# Editing a minibinder against a Cytophagales STAS/SEC14 domain-containing protein

A phenylalanine on a surface loop marks this site on a STAS/SEC14 domain-containing protein from Cytophagales. A 71-residue minibinder approaches it with its first and fifth helices.

Target sequence: MTETIYSNELITQTGNPYFTIEAKEGENFIRATWTGFINVERAKKGILEEIAAIQKTGITNLLVDNRKQTGPFPKEIDQWVTEEITPKLEALGGAKFAQILSSNVFTEVSAKNMANNEDVNDQQAISMANFANEEDALKWLIG

Starting binder: SEERLAYAILLRADDYLARARRSGRGAELARDPDRSYPSVVEAAAPPGVSLERARQVMARHRKEVIELILQ

In silico complex, binder last:
Amino acid sequence: MTETIYSNELITQTGNPYFTIEAKEGENFIRATWTGFINVERAKKGILEEIAAIQKTGITNLLVDNRKQTGPFPKEIDQWVTEEITPKLEALGGAKFAQILSSNVFTEVSAKNMANNEDVNDQQAISMANFANEEDALKWLIG
Amino acid sequence: SEERLAYAILLRADDYLARARRSGRGAELARDPDRSYPSVVEAAAPPGVSLERARQVMARHRKEVIELILQ
């Protein structure tokens, strides 16, 4: 039985979680789950919770489940991530993010990446990759 | 696609509601979210999309719109 060593959630005004995060002893990854429509404010709060989880656990492998998320994060978040989050991750020694997308979204993202000659973002100390299922994501993330 | 249209409407609803909150109308809209929901969907419909199409697409996203109204 695997003990939870970190857990948090962010909820809407009616008590529905839009972000949950947890880590279990011995698993060597943090699981983050996003649900529903995520506006700029919610995206910032959840991403800061990912940073807090890395800081508290020392675990830098993140399995991010976006399968129940309605659409991508708003594009307005990209500059904030570059300016505020990327330096924090670099200061922590880097991180790996494996994102699990729904089959339809994964196929669409994969086709666009091939057309744009984009695969995995391994620049600097931060690695990111997209997957259609948890098994493939974990294999890449932690072997 | 229908999911892309739903996402576009959600983005527009979020922006509309943010502007309503800055202008002092947020509390009024949030007082009765179910009553406000149709007007928010109407305000969020993109150019060239009928109100009927927007309502149809947003039927399974009602909860998400309600959560934005209450934010």
């Amino acid at each position: 039985m695997t003990e939870t060593i970190y857990s948090n959630e962010l909820i809407t005004q009616t008590g529905n979680p839009y972000f949950t995060i947890e880590a279990k002893e011995g698993e060597n990854f943090i699981r983050a789950t996003w649900t529903g429509f995520i506006n700029v404010e919610r995206a910032k709060k959840g991403i800061l919770e990912e940073i807090a989880a890395i800081q508290k656990t020392g675990i830098t492998n993140l399995l991010v489940d976006n399968r129940k998320q309605t659409g991508p994060f708003p594009k307005e978040i990209d500059q904030w991530v570059t300016e505020e989050i990327t330096p924090k991750l670099e200061a922590l020694g880097g991180a790996k993010f494996a994102q699990i997308l729904s089959s339809n979204v994964f196929t669409e993202v994969s086709a666009k990446n091939m057309a744009n000659n984009e695969d995995v973002n391994d620049q600097q100390a931060i690695s990111m990759a997209n997957f259609a299922n948890e098994e493939d994501a974990l294999k890449w993330l932690i072997g | 696609s229908e999911e892309r249209l739903a996402y576009a409407i959600l983005l527009r609803a979020d922006d509309y509601l943010a502007r309503a909150r800055r202008s002092g109308r947020g509390a009024e809209l949030a007082r009765d979210p179910d009553r406000s929901y149709p007007s928010v969907v109407e305000a969020a419909a993109p150019p060239g999309v009928s109100l009927e199409r927007a309502r149809q697409v947003m039927a399974r996203h009602r909860k998400e719109v309600i959560e934005l109204i209450l934010q």

All structures and binding outcomes here come from computation, and none has been measured. Each variant is built from the best design so far, the incumbent, and compared with it. Edited residues always belong to the binder.

## Arg4→Trp, Glu67→Lys, Leu68→Lys

Arg4, on the first helix, forms a salt bridge with target Glu108. On the fifth, Glu67 hydrogen-bonds to target Thr12, Thr14 and Asn16, while Leu68 rests against target Phe37. Predicted binding is far weaker, and no reliable complex emerges. Losing an ion pair while putting charge beside an aromatic ring may be responsible.

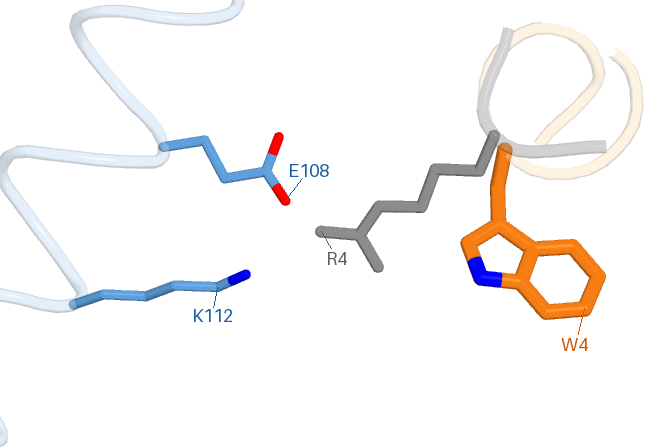
Arg4→Trp, overlaid on the incumbent's pose near target Glu108 and Lys112, with the old side chain gray, the new one orange and target residues blue. Throughout, dashed lines are the polar contacts of just the one model drawn; some don't hold up in repeat predictions, and the text doesn't count them.

## Glu64→Asp, Glu67→Ala, Leu70→Ile

Glu64, on the fifth helix, touches target Gly36 and hydrogen-bonds to target Thr70 and the Phe37 backbone. Glu67 bonds to the target's Thr12 loop, where Leu70 meets Gln13. The predicted effect is strongly negative. Ile70 keeps its contact, but Asp64 retains only the backbone bond and Ala67 merely touches Thr12, suggesting that shortening costs useful polar contacts.

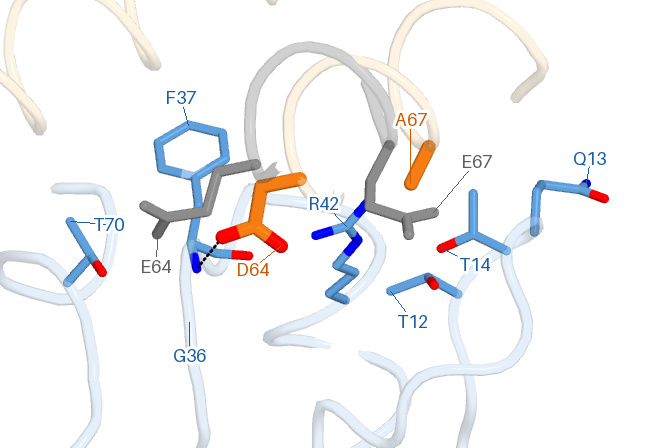
Glu67→Ala and Glu64→Asp near target Thr12, Thr14, Phe37 and Thr70.

## Leu10→Tyr, Leu70→Phe

Leu10, on the first helix, lies against target Phe37, and Leu70 against target Gln13. These edits are predicted to weaken binding greatly. The binder finds no dependable placement, perhaps because rigid rings fit poorly where leucines sat.

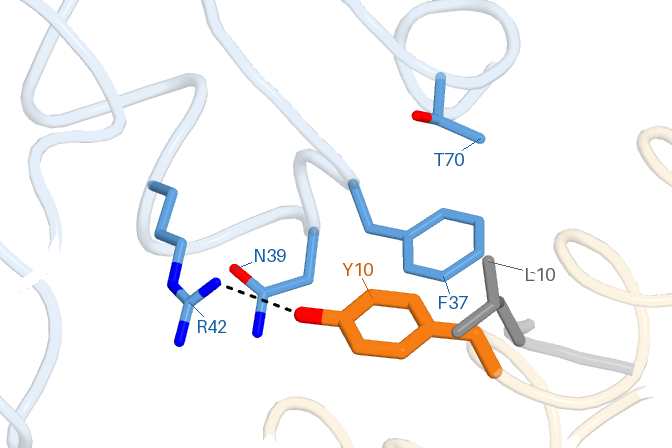
Leu10→Tyr near target Phe37, Asn39 and Thr70.

## Glu67→Val, Leu70→Gly

Glu67 and Leu70 together cover the target loop from Thr12 to Asn16. Predicted binding is much weaker, with no trustworthy pose. Valine cannot make side-chain hydrogen bonds, and glycine may loosen the helix end.

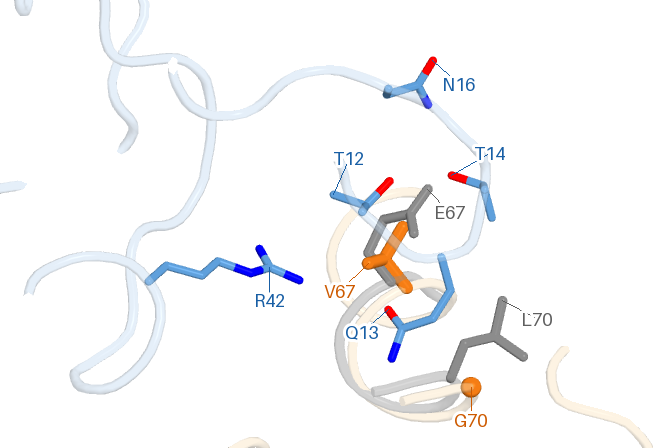
Glu67→Val and Leu70→Gly near target Thr12, Gln13 and Thr14.

## Arg4→Tyr, Leu68→Tyr, Gln71→Asn

Arg4 pairs with target Glu108, Leu68 touches target Phe37, and the terminal Gln71 hydrogen-bonds to target Asn39 and Glu41. The predicted effect is severely negative. The pose is uncertain, so lost charge, added bulk and shorter reach all remain possible causes.

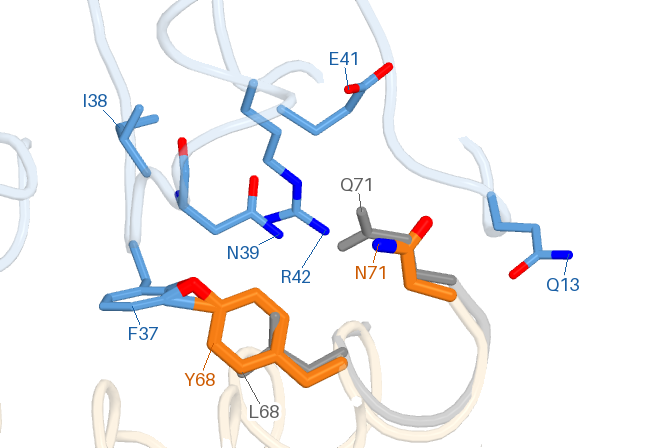
Leu68→Tyr and Gln71→Asn near target Phe37, Asn39 and Glu41.

## Leu10→Phe, Gln71→Ser

Leu10 contacts target Phe37, while Gln71 bonds to target Asn39 and Glu41. The pair is predicted to weaken binding sharply. Ser71 only grazes target Gln13 and Arg42, apparently too short for the old bonds. Phe10 touches both Phe37 and target Thr70, and may displace binder Glu64, whose bond to Thr70 disappears.

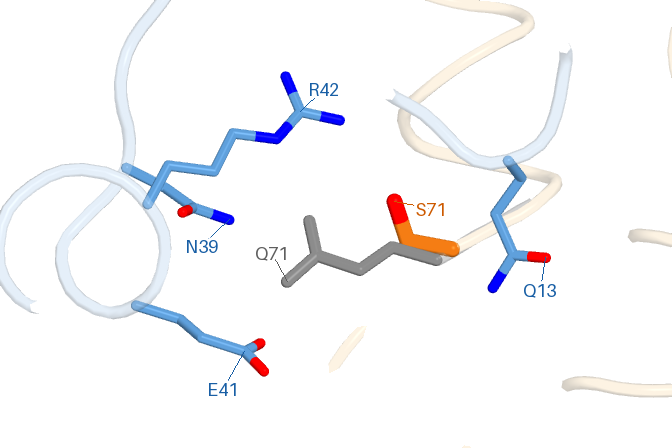
Gln71→Ser near target Gln13, Asn39, Glu41 and Arg42.

## Arg4→Lys, Gln71→Lys

Arg4 supplies the salt bridge to target Glu108, and Gln71 the bonds to target Asn39 and Glu41. Predicted binding is far weaker, and the complex is poorly defined. Lysine preserves the charge at position 4, but at 71 it could be repelled by target Arg42.

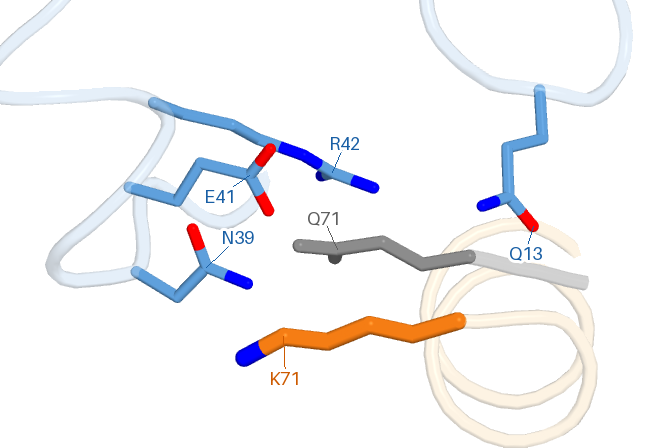
Gln71→Lys near target Asn39, Glu41 and Arg42.

## Asp14→Asn, Glu64→Asp

Asp14, on the first helix, touches target Phe37 and hydrogen-bonds to target Asn39. Glu64 links the Phe37 backbone to target Thr70. The predicted effect is heavily negative. Both new residues still touch Phe37, and Asp64 keeps the backbone bond, but the bonds to Asn39 and Thr70 vanish. Even conservative edits can evidently disturb hydrogen-bond geometry.

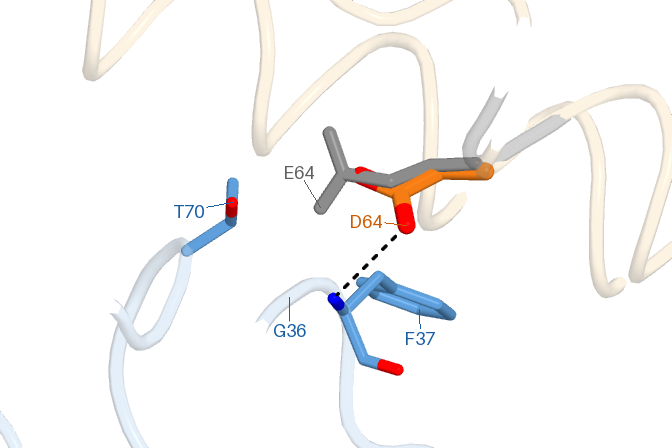
Glu64→Asp near target Gly36, Phe37 and Thr70.

## Lys63→Gly, Gln71→Glu

Lys63, on the fifth helix, only brushes target Asn16, whereas Gln71 bonds to target Asn39 and Glu41. Predicted binding is stronger, and this variant becomes the incumbent. Gly63 makes no lasting contact. Glu71 keeps the Asn39 bond and trades Glu41 for a salt bridge with target Arg42, a plausible source of the gain, although neither edit is tested alone.

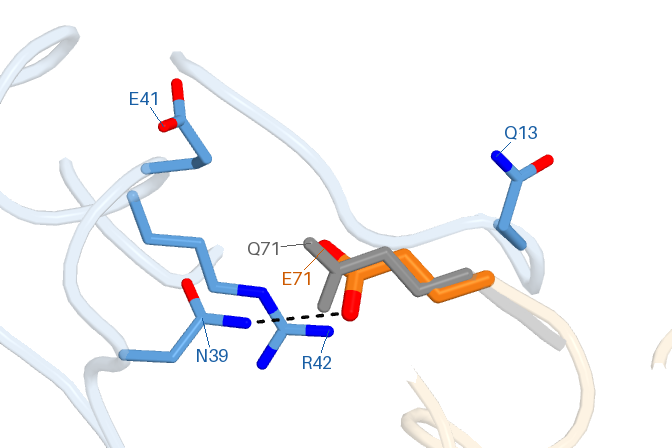
Gln71→Glu near target Asn39, Glu41 and Arg42.

## Leu10→Ile, Glu71→Lys

Leu10 sits against target Phe37, and Glu71 engages target Asn39 and Arg42. The edits are predicted to weaken binding drastically. No credible pose results. Reversing the charge beside Arg42 is a likely cause, though isoleucine's branching may also matter.

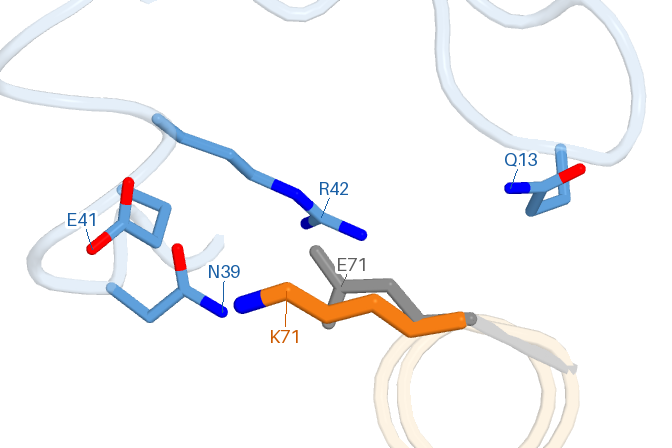
Glu71→Lys, overlaid on the incumbent's pose near target Asn39, Glu41 and Arg42.

## Glu67→Ala, Leu70→Pro

Glu67 bonds to target Thr12, Thr14 and Asn16, while Leu70 now only skims target Gln13 and Thr14. Predicted binding is weaker. Ala67 touches Thr12 and bonds through its backbone to target Arg42, and Pro70 grazes Gln13. Binder Glu71 loses both Asn39 and Arg42, possibly because proline redirects the chain end.

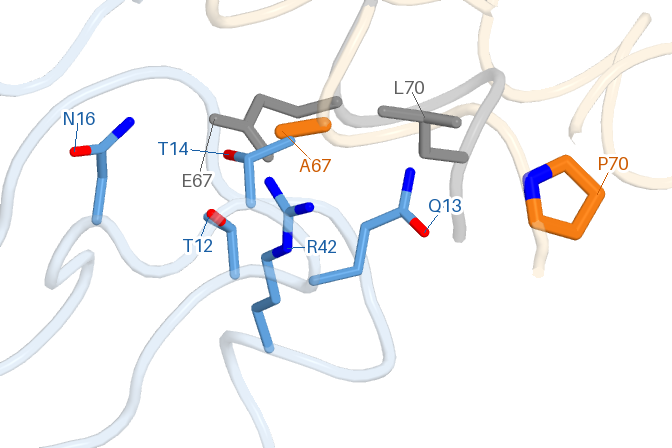
Glu67→Ala and Leu70→Pro near target Thr12, Gln13 and Arg42.

## Glu67→His, Glu71→Ala

Glu67 holds the target's Thr12 loop, and Glu71 holds target Asn39 and Arg42. The predicted effect is markedly negative, and the binder's position is unresolved. Alanine probably lacks the reach to replace Glu71, and histidine may not compensate.

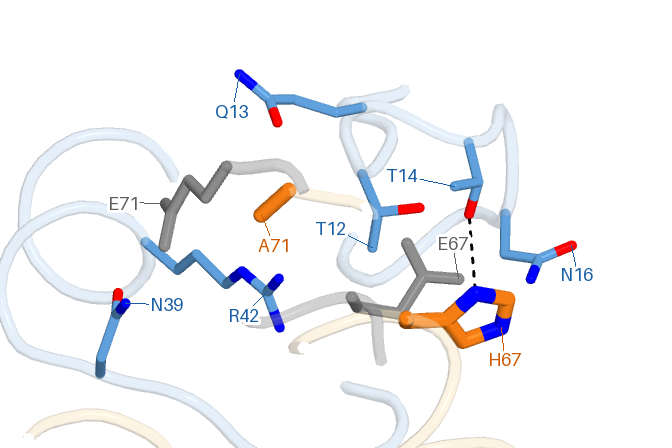
Glu67→His and Glu71→Ala near target Thr12, Asn39 and Arg42.

## Leu11→Val, Glu67→Ser, Glu71→Met

Leu11, on the first helix, touches target Phe37. Glu67 bonds to target Thr12, Thr14 and Asn16, and Glu71 to target Asn39 and Arg42. The combination is predicted to strengthen binding and becomes the incumbent, retaining Gly63.

Val11 still meets Phe37. Ser67 touches Thr12 and hydrogen-bonds to Arg42, while Met71 lies across target Gln13, Asn39 and Glu41. Binder Ile66 gains contact with Thr14, and Glu64 packs less closely against target Thr70 but keeps its bond. Serine seems to take over Arg42 as methionine supplies packing, though the credit cannot be divided.

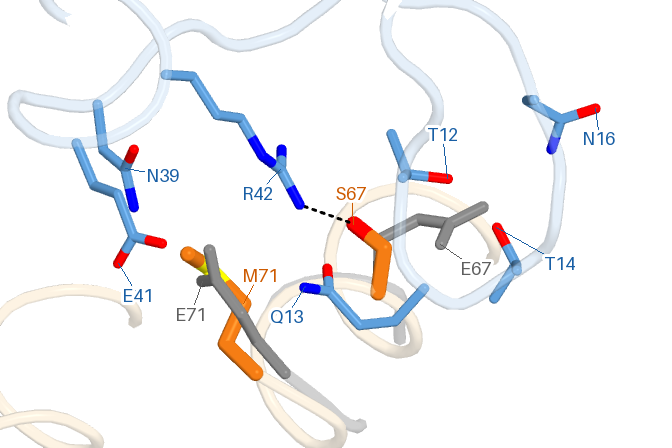
Glu67→Ser and Glu71→Met near target Thr12, Gln13, Asn39, Glu41 and Arg42.

## Val11→Phe, Glu64→Thr

Val11 touches target Phe37, and Glu64 bonds to that residue's backbone and to target Thr70. Predicted binding is much weaker, without a convincing pose. Threonine is probably too short to span these partners, and phenylalanine may crowd the site.

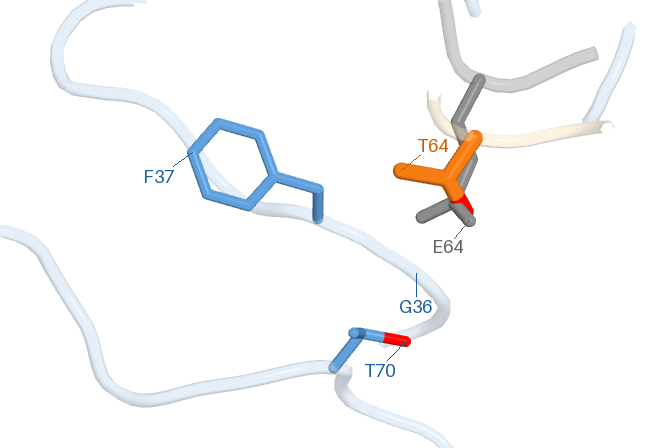
Glu64→Thr near target Gly36, Phe37 and Thr70.

## Leu10→Trp, Glu64→Gln, Ile66→Leu

Leu10 and Glu64 both contact target Phe37, while Ile66, on the fifth helix, meets target Thr14. These edits are predicted to weaken binding substantially. No reliable arrangement appears. Tryptophan's bulk is one suspect; another is glutamine, which keeps glutamate's length but accepts hydrogen bonds less well.

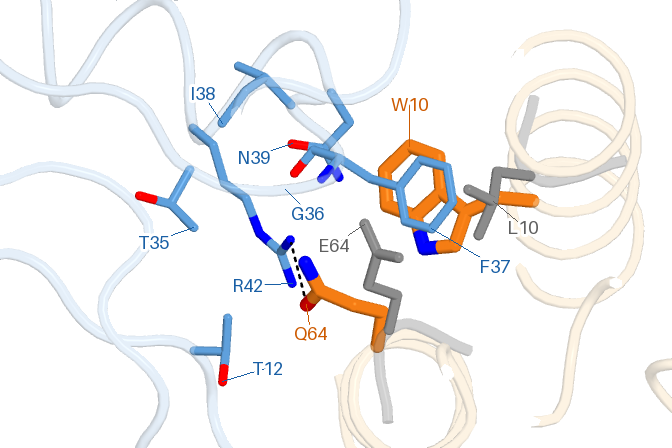
Glu64→Gln and Leu10→Trp near target Gly36, Phe37 and Asn39.

## Glu3→Gln, Leu10→Tyr, Ile66→Lys

Glu3, on the first helix, lightly touches target Asn104. Leu10 rests on target Phe37 and Ile66 on target Thr14. The predicted effect is strongly negative, with the pose left uncertain. Every replacement of Leu10 has accompanied a loss, hinting at a shape preference, but other edits always come with it.

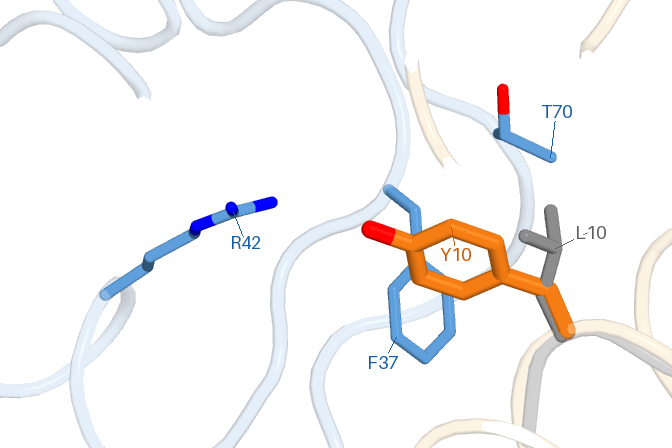
Leu10→Tyr, overlaid on the incumbent's pose near target Phe37, Arg42 and Thr70.

## Leu70→Arg, Met71→Gln

Leu70 contacts target Gln13, and Met71 covers target Gln13, Asn39 and Glu41. Predicted binding is far weaker. Arg70 still touches Gln13, and Gln71 regains its original bonds to Asn39 and Glu41, so the contacts do not readily explain the loss. Lost nonpolar packing or positive charge near target Arg42 may contribute.

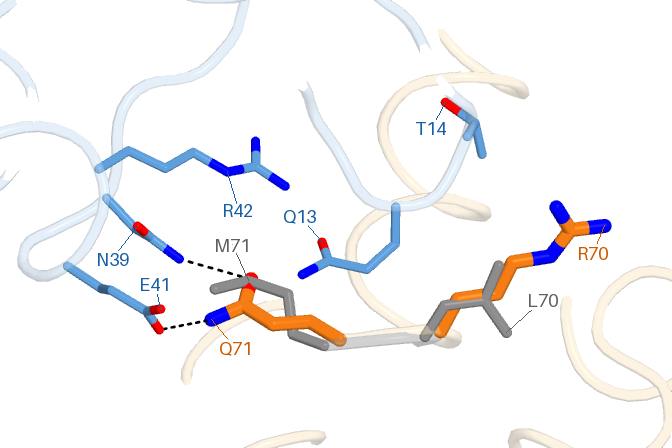
Met71→Gln and Leu70→Arg near target Gln13, Asn39, Glu41 and Arg42.

## What this target wants from a binder

The best design carries Leu11→Val, Lys63→Gly, Glu67→Ser and Gln71→Met. Its interface is modelled with confidence, and its predicted binding is stronger than the starting binder's.

Final binder: SEERLAYAILVRADDYLARARRSGRGAELARDPDRSYPSVVEAAAPPGVSLERARQVMARHRGEVISLILM

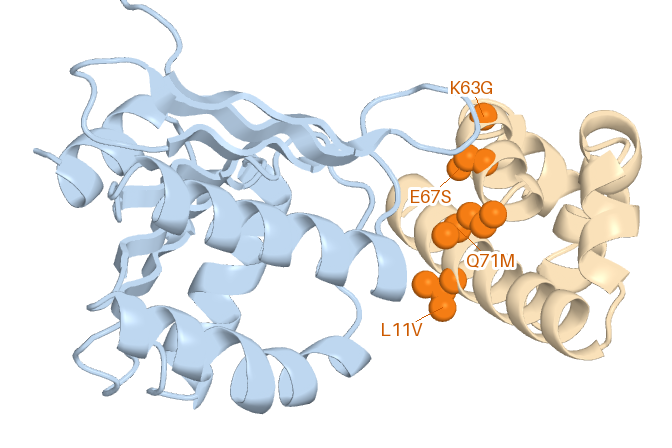
The final complex, with the target pale blue, the binder pale orange and side chains that differ from the start as orange spheres.

The predictions favor surrounding target Phe37 with the binder's Tyr7 and the aliphatic Leu10, Val11 and Leu68. Tyr7, never edited, also bonds to the backbone of target Pro72. Polar anchors flank this core: Arg4 for target Glu108, Asp14 for target Asn39, and a full-length Glu64 for target Thr70 and the Phe37 backbone.

Near the binder's end, they favor nonpolar Ile66 and Leu70 against target Thr14 and Gln13, and a partner for target Arg42. Glu71 can be that partner, but the best design uses a small, polar Ser67 together with a long, nonpolar Met71.

The predictions disfavor aromatic replacements at binder positions 10, 11 and 68, shorter residues at 64, and lysine or short side chains at 71. Since every variant combines edits, these preferences are inferred from patterns and are not established for any single position.